A site lined with charged side chains and exposed backbone poses a chemical problem: a binder must replace the hydrogen bonds to water that it takes away. The carrier domain of the conidial pigment polyketide synthase PfmaE, from Pestalotiopsis fici, presented such a surface, where a helix rich in glutamate and arginine ran into a loop near the domain's C-terminus. All structures and binding outcomes described here were computed, and none was measured experimentally.

Target sequence: LTKNSVVAQVMEIIAKETGVSHDELADNIAFSDLGVDSLMGLTISGRLREELELNVDSHAFNDHATVGAFKAFLAQFE

Starting antibody Fv: VH: EVQLVQSGAEVKKPGSSVKVSCKASGYTFIRRFISWVRQAPGQGLEWMGEIYTLQGNPYYAQKFQGRVTITADESTSTAYMELSSLRSEDTAVYYCARPRGTPAGFAYWGQGTLVTVSS VL: NFMLTQPHSVSESPGKTVTISCTRSSGSIGDGHVQWYQQRPGSAPTTVIYRNDNLASGVPDRFSGSIDSSSNSASLTISGLKTEDEADYYCQSFDVSSISTVFGGGTKLTVL

In silico complex, binder last:
Amino acid sequence: LTKNSVVAQVMEIIAKETGVSHDELADNIAFSDLGVDSLMGLTISGRLREELELNVDSHAFNDHATVGAFKAFLAQFE
Amino acid sequence: EVQLVQSGAEVKKPGSSVKVSCKASGYTFIRRFISWVRQAPGQGLEWMGEIYTLQGNPYYAQKFQGRVTITADESTSTAYMELSSLRSEDTAVYYCARPRGTPAGFAYWGQGTLVTVSS
Amino acid sequence: NFMLTQPHSVSESPGKTVTISCTRSSGSIGDGHVQWYQQRPGSAPTTVIYRNDNLASGVPDRFSGSIDSSSNSASLTISGLKTEDEADYYCQSFDVSSISTVFGGGTKLTVL
Repeated sequence: LTKNSVVAQVMEIIAKETGVSHDELADNIAFSDLGVDSLMGLTISGRLREELELNVDSHAFNDHATVGAFKAFLAQFE
Repeated sequence: EVQLVQSGAEVKKPGSSVKVSCKASGYTFIRRFISWVRQAPGQGLEWMGEIYTLQGNPYYAQKFQGRVTITADESTSTAYMELSSLRSEDTAVYYCARPRGTPAGFAYWGQGTLVTVSS
Repeated sequence: NFMLTQPHSVSESPGKTVTISCTRSSGSIGDGHVQWYQQRPGSAPTTVIYRNDNLASGVPDRFSGSIDSSSNSASLTISGLKTEDEADYYCQSFDVSSISTVFGGGTKLTVL
């Protein structure tokens, strides 16, 4: 398994839920530009809890509003 | 083998507090949800709250907000639930449990701790 | 928060089939996974079904789970009933919006 398995698994879930390819999840892209509103944030948070046992509040997508900032936030789960 | 072992039964007076421990073994303690659930005699299961062991931030059921404190000590792989201002209706068996996660995850319950509140 | 409503009791004869319902009061039953627990007197609960329809390890395959969006409910079905199935059964789901676990009120299954 890879060093970045948490980040990689989370980004896979985000890609699936937003309907974008991995290439479209560049670090500078804002979640609001990917269509992550309050409801989508709750949906992704729920999947992260149930599939990865990660405690990620839906507000994390606002607090870490770009893909890159969010990846940095995910480092605590490594 | 994954186990959740709880502290022994307690008899408490109204107005006091109780702190129940739940020691985890057989798995990595960090990055796990641990929940507390109680059951009064002849009653159903009642969720009290949970903690995510990495962050140490607990989440409480509204009914217990202000009376319950849930903590975790990573160095001893032990979670704690403290209930204050005890009343007779707090007499119950208190369980710690890991919620079921992925198919590779585990659903485990501690053996339960009877807390009796009587004068 | 939503509530999960179960019948207080159900009974059925050995060899028959019983279904225990678990109806969600608001939001969709599909918004969170449903677990089912079995509890015998004096014992801690044990998981029989997780993630709606997955059988927990060691549980006989005569136990099954399902959800139904039209009735907004989950069901635990036990076929080929045995006397050892006599227990209390609880459904459970998680509410992401309030970060809380919700249990149903429990169903006492009697096998006569």

Numbering is sequential along each chain, and antibody residues are marked VH or VL. Initially, VH F33 and VH Y52 lay against the target's E53–N55 loop, while VH E50 and VH R98 formed salt bridges with target R49 and E53, respectively. VL faced the helix. Each step altered the best design so far, called the reference.

## Step 1: VH T102G

VH T102 in CDR-H3, which rested against target E51, became glycine. The change was predicted to be neutral and was not kept. The glycine only grazed target E50 and E51, while VH P99 gained contact with target E53 and VH A104 with target E50. These gains may have offset the lost threonine packing.

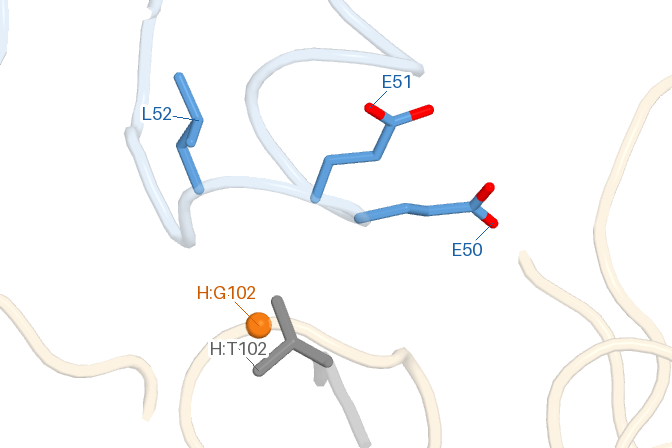
VH T102G, with the old side chain in gray, the new residue in orange and target E50, E51 and L52 in blue. These views use one predicted model apiece and draw its polar contacts as dashes; the text counts only contacts that most of the models share.

## Step 2: VH Y52S

Serine replaced VH Y52 in CDR-H2, which hydrogen-bonded to the backbone of target E53 and packed against target E53, L54, N55 and F77. The variant ranked far lower than the reference, and no reliable complex was obtained. Serine kept a hydroxyl, but probably could neither reach the same backbone nor cover the surface beneath the ring.

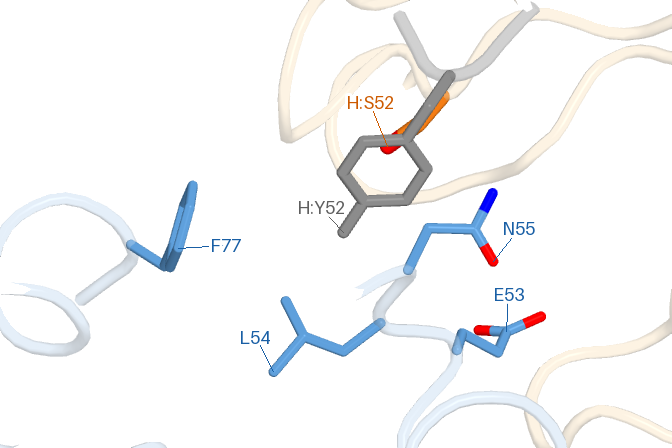
VH Y52S beside target E53, L54, N55 and F77.

## Step 3: VH F33Y

VH F33 in CDR-H1 lay against target R49, E53, L54 and N55, and its backbone hydrogen-bonded to that glutamate. With tyrosine in its place, predicted binding was far weaker. The antibody could not be placed with confidence. Since only a hydroxyl had been added, the ring may have occupied a space too tight for it, or one without a polar partner.

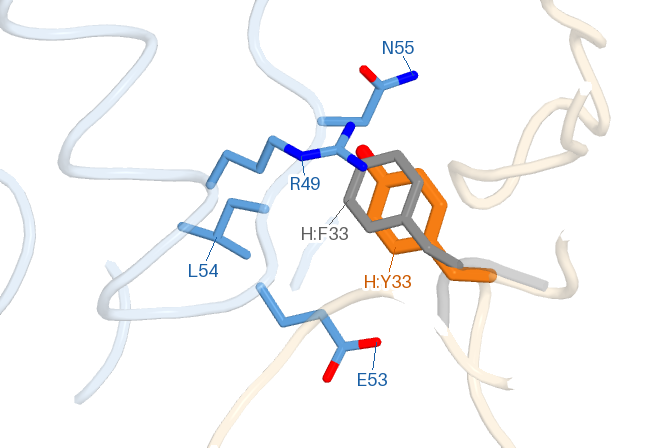
VH F33Y laid onto the reference pose, with target R49, E53, L54 and N55.

## Step 4: VL H33R

Arginine replaced VL H33 in CDR-L1, which touched target E50 and hydrogen-bonded to it. The variant scored about level with the reference, which was retained. Arginine packed against the same glutamate but formed no hydrogen bond or salt bridge, suggesting that the histidine's bond was dispensable and that nearby positive charge added little.

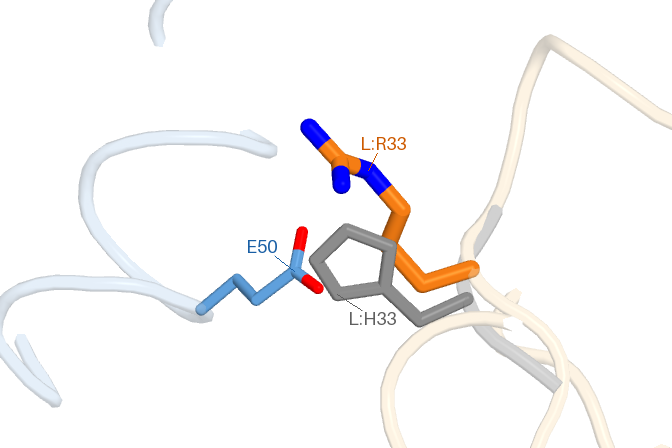
VL H33R next to target E50.

## Step 5: VH P103G

VH P103, a CDR-H3 residue without a consistent target contact, was changed to glycine. This design ranked higher and became the reference. The glycine lightly brushed target R49 and E50, and VL V96 gained contact with target S45. Such modest contacts hardly explained the gain; removing proline's ring may have let the loop settle more comfortably against the helix.

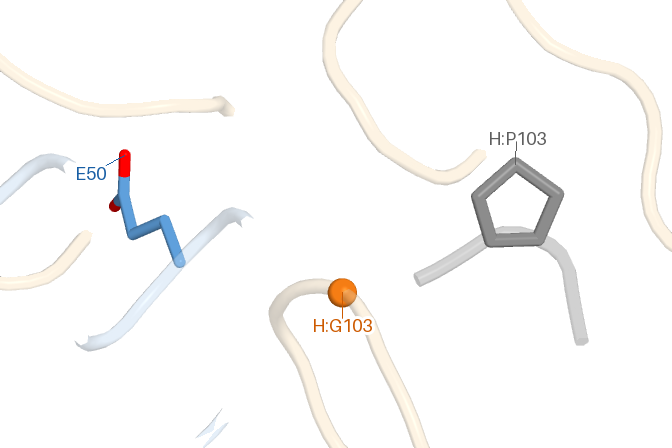
VH P103G near target E50, with the previous binder laid onto the new pose.

## Step 6: VH Y52R and VL R51D

Arginine replaced VH Y52, still bonded to the target E53 backbone and packed against target L54, N55 and F77. Aspartate replaced VL R51 in CDR-L2, which skimmed target E50 and E51. The pair scored far below the reference and gave no trustworthy pose. Losing the aromatic ring was a plausible cause, although placing an acid near target glutamates could also have contributed.

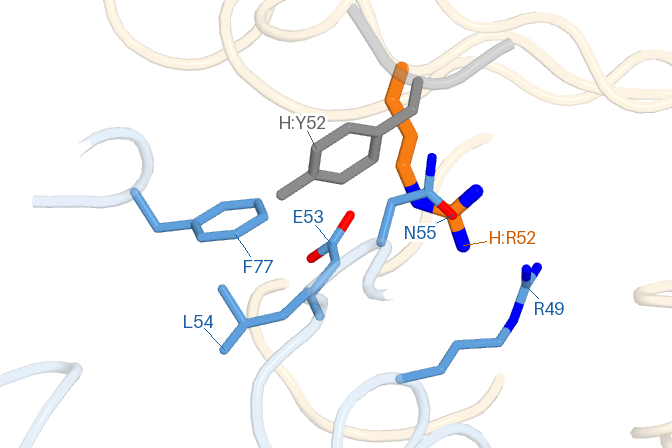
VH Y52R superimposed on the reference pose, with target R49, E53, L54, N55 and F77.

## Step 7: VH G101P and VL F94G

VH G101, in marginal contact with target L52 and E53, became proline, while VL F94 in CDR-L3, which leaned on target R49, became glycine. Together they were predicted to be strongly deleterious, and the binding geometry was left uncertain. Proline may have distorted CDR-H3, or glycine may have left the target arginine unsupported; the effects could not be separated.

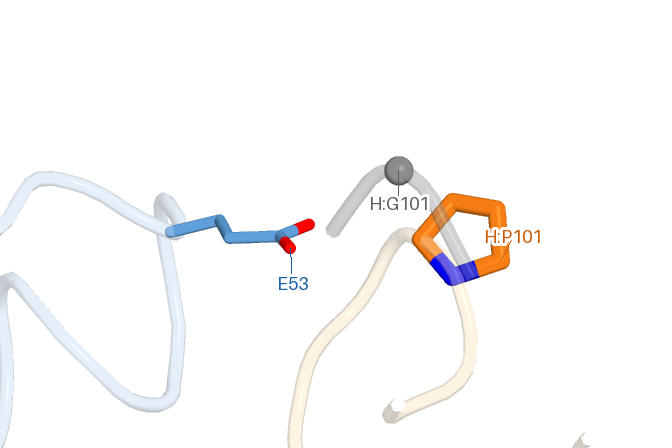
VH G101P beside target E53.

## Step 8: VH Y52N and VL F94R

Asparagine replaced VH Y52, which contacted the target's E53–N55 loop and F77, and arginine replaced VL F94 beside target R49. This variant greatly underperformed the reference in silico. No dependable pose emerged. Asparagine probably lacked tyrosine's reach, and the new arginine may have repelled target R49, but neither change was tested alone.

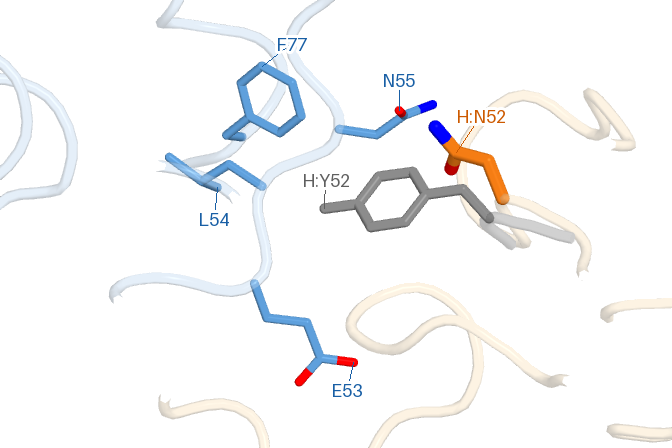
VH Y52N laid onto the reference pose, with target E53, L54, N55 and F77.

## Step 9: VH G103K

Lysine was introduced at VH G103, which lay at the edge of contact with target R49 and E50. Predicted binding was weaker. The lysine found no lasting partner despite the nearby glutamates, although VH T102 regained packing against target E51. Glycine's advantage over both proline and lysine suggested that small size or backbone freedom mattered here.

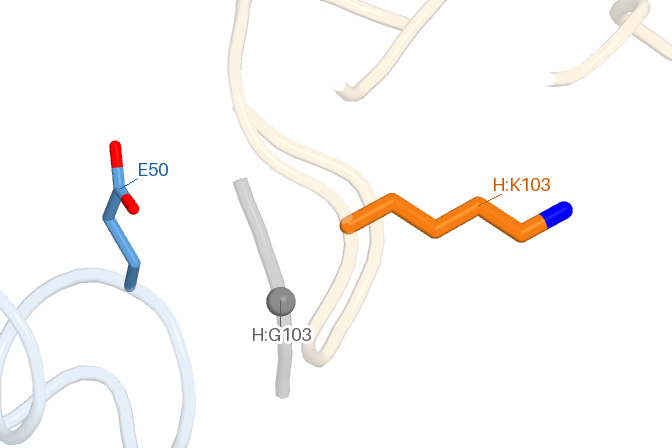
VH G103K near target E50.

## Step 10: VH A104K

VH A104 in CDR-H3, which sat against target E50, became lysine. The design ranked lower than the reference. Lysine made no persistent target contact, and VL V96 lost its contact with target S45. A methyl group apparently suited this space better than a long, charged chain.

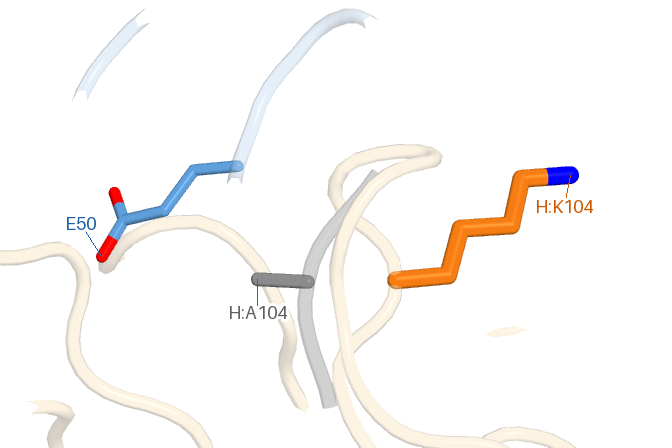
VH A104K next to target E50.

## Step 11: VH P99L and VL H33Y

Leucine replaced VH P99, which packed against target E53 from CDR-H3. Tyrosine replaced VL H33, which contacted target E50 through packing and a backbone hydrogen bond. The pair outperformed the reference in silico, and both changes were carried forward. The earlier contacts persisted, and the tyrosine added a hydrogen bond to target E51. Its longer reach offered one explanation, but removing another proline from CDR-H3 could equally have helped.

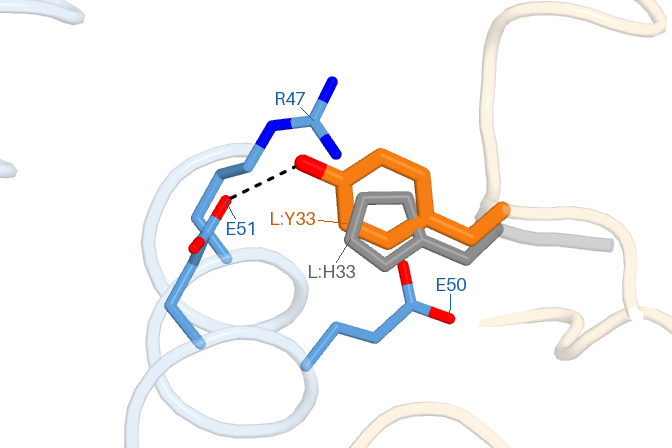
VL H33Y with target R47, E50 and E51.

## Step 12: VL F94W

VL F94, lying against target R49, was enlarged to tryptophan. Predicted binding was essentially unchanged, so phenylalanine stayed. Tryptophan kept the same contact. Among shifts elsewhere, VH R98 regained its salt bridge to target E53, while VH F33 and VL Y33 lost backbone hydrogen bonds. Either aromatic ring seemed able to support the target arginine.

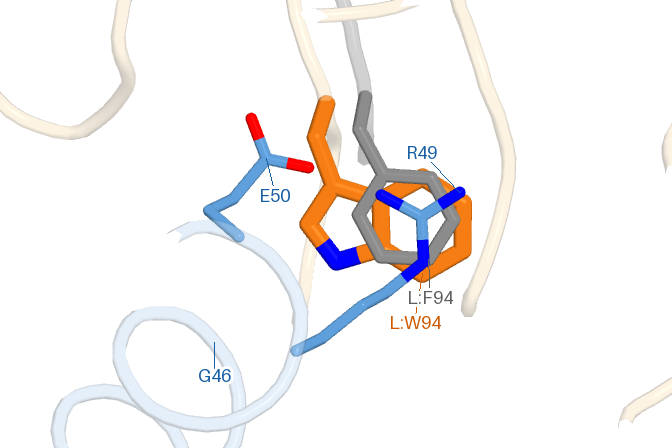
VL F94W beside target G46, R49 and E50.

## Step 13: VH Y52K

Lysine replaced VH Y52, the partner of the target E53 backbone and of target L54, N55 and F77. The change was predicted to be highly deleterious, and no convincing complex formed in the model. Taken with serine, this suggested that neither length nor a hydrogen-bond donor could substitute for a flat ring bearing a hydroxyl.

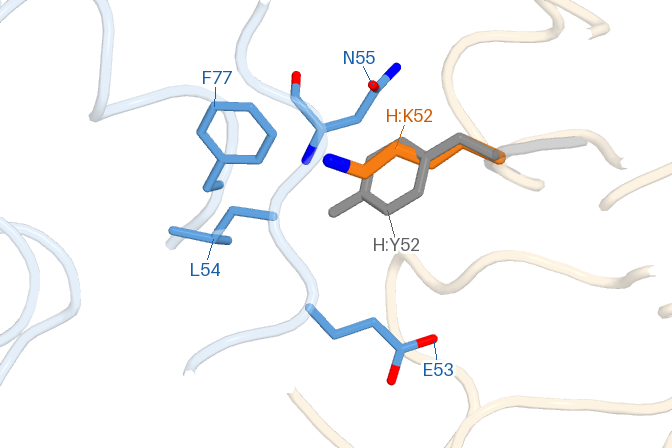
VH Y52K overlaid on the reference pose, with target E53, L54, N55 and F77.

## Step 14: VH A104V and VL T101K

Valine replaced VH A104 against target E50, and lysine replaced VL T101, a CDR-L3 residue that scarcely reached target R49. The variant scored below the reference. Valine shifted to target E51, and lysine formed a salt bridge with target E50, one of several new VL contacts with the helix. However, VH R31 and VH Y52 lost their hydrogen bonds to the backbone of target F77 and E53, respectively, and the tyrosine left target L54. Either change may have drawn the antibody toward the helix at the expense of more valuable contacts.

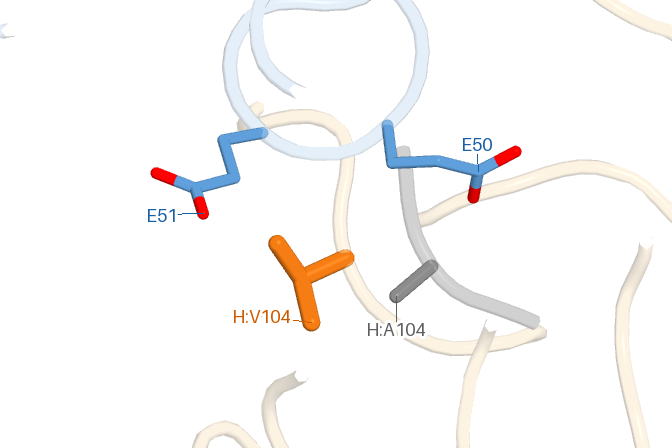
VH A104V with target E50 and E51.

## Step 15: VH Y59N

VH Y59 in CDR-H2, which packed against target N55 and hydrogen-bonded to it, became asparagine. The design ranked about equal to the reference and was not adopted. Asparagine held no regular contact with the target, while VL Y33 gained packing against target E51. The lost interactions apparently contributed little or were compensated.

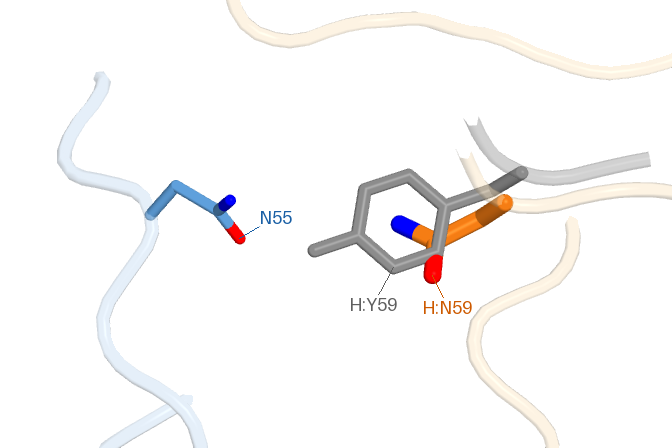
VH Y59N near target N55.

## Step 16: VH Y52G and VH L99V

Glycine replaced VH Y52, which spanned the target's E53–N55 loop and F77, and valine replaced VH L99 against target E53. Predicted binding was much weaker, with no reliable pose to inspect. Loss of the tyrosine was the likelier cause, given its other replacements, although a cost from the shorter valine could not be excluded.

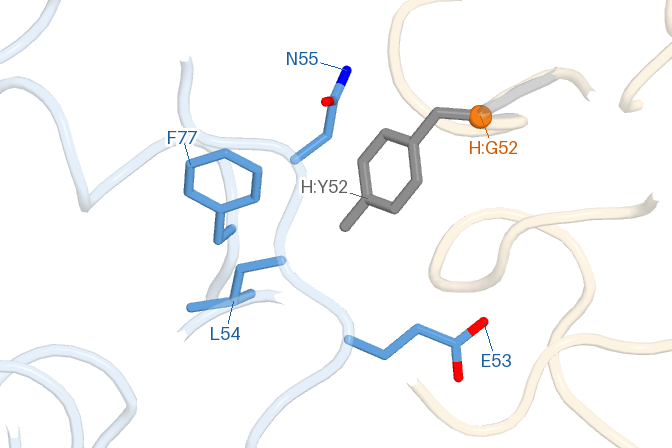
VH Y52G laid onto the reference pose, with target E53, L54, N55 and F77.

## Step 17: VH T102G

VH T102, now only grazing target E50 and E51, was again changed to glycine. The variant scored above the reference and replaced it. The glycine formed main-chain hydrogen bonds with the backbone of target E50 and E51. Target E53 regained packing from VH Y52 and its salt bridge with VH R98, but lost its bond to the VH F33 backbone. VH L99 moved from target E53 to R49, and VH L54 left target Q76.

Removing the side chain probably let the loop approach the end of the helix. Because the same change had been neutral in step 1, its benefit appeared to depend on one or more of the changes retained since.

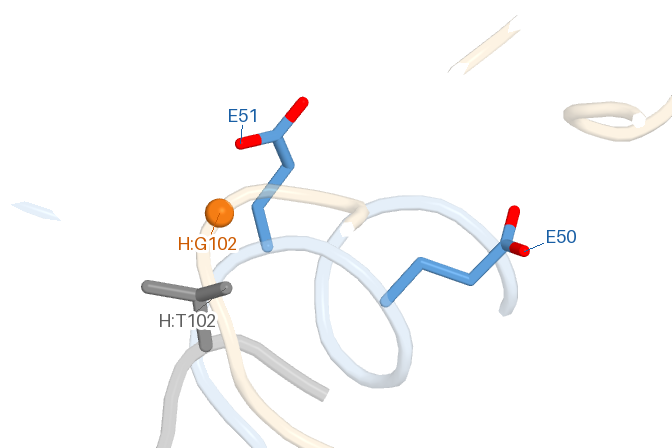
VH T102G beside target E50 and E51.

## The resulting design and the site's preferences

The best design combined VH P99L, VH T102G, VH P103G and VL H33Y. It ranked far higher than the starting antibody, although its interface was predicted with only moderate confidence.

Final sequence: VH: EVQLVQSGAEVKKPGSSVKVSCKASGYTFIRRFISWVRQAPGQGLEWMGEIYTLQGNPYYAQKFQGRVTITADESTSTAYMELSSLRSEDTAVYYCARLRGGGAGFAYWGQGTLVTVSS VL: NFMLTQPHSVSESPGKTVTISCTRSSGSIGDGYVQWYQQRPGSAPTTVIYRNDNLASGVPDRFSGSIDSSSNSASLTISGLKTEDEADYYCQSFDVSSISTVFGGGTKLTVL

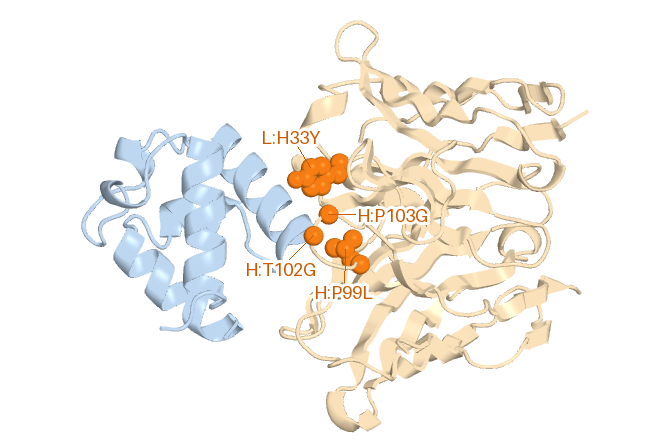
The final complex, with the target in pale blue, the binder in pale orange and side chains that differ from the start as orange spheres.

The predictions favored keeping phenylalanine at VH 33 and tyrosine at VH 52 against the target's E53–N55 loop; every variant that altered either ranked far lower. Around them, VH E50 paired with target R49, VH R32 and VH R98 paired with target E53, and VH R31 held target F77, although these positions were never varied.

Against the helix, the predictions favored glycines at VH 101–103, whose backbone hydrogen-bonded to target E50, E51 and E53, followed by a small alanine at VH 104. Leucine at VH 99 and tyrosine at VL 33 were favored as a pair. VL 94 accepted either phenylalanine or tryptophan against target R49, and VH 59 tolerated a smaller polar residue.

The predictions disfavored proline or added bulk at the tip of CDR-H3, and no variant that introduced lysine or arginine ranked higher, despite the target's glutamates. In the models, this site was best met by closely fitted aromatic rings on its loop and an unobstructed antibody backbone at the end of its helix.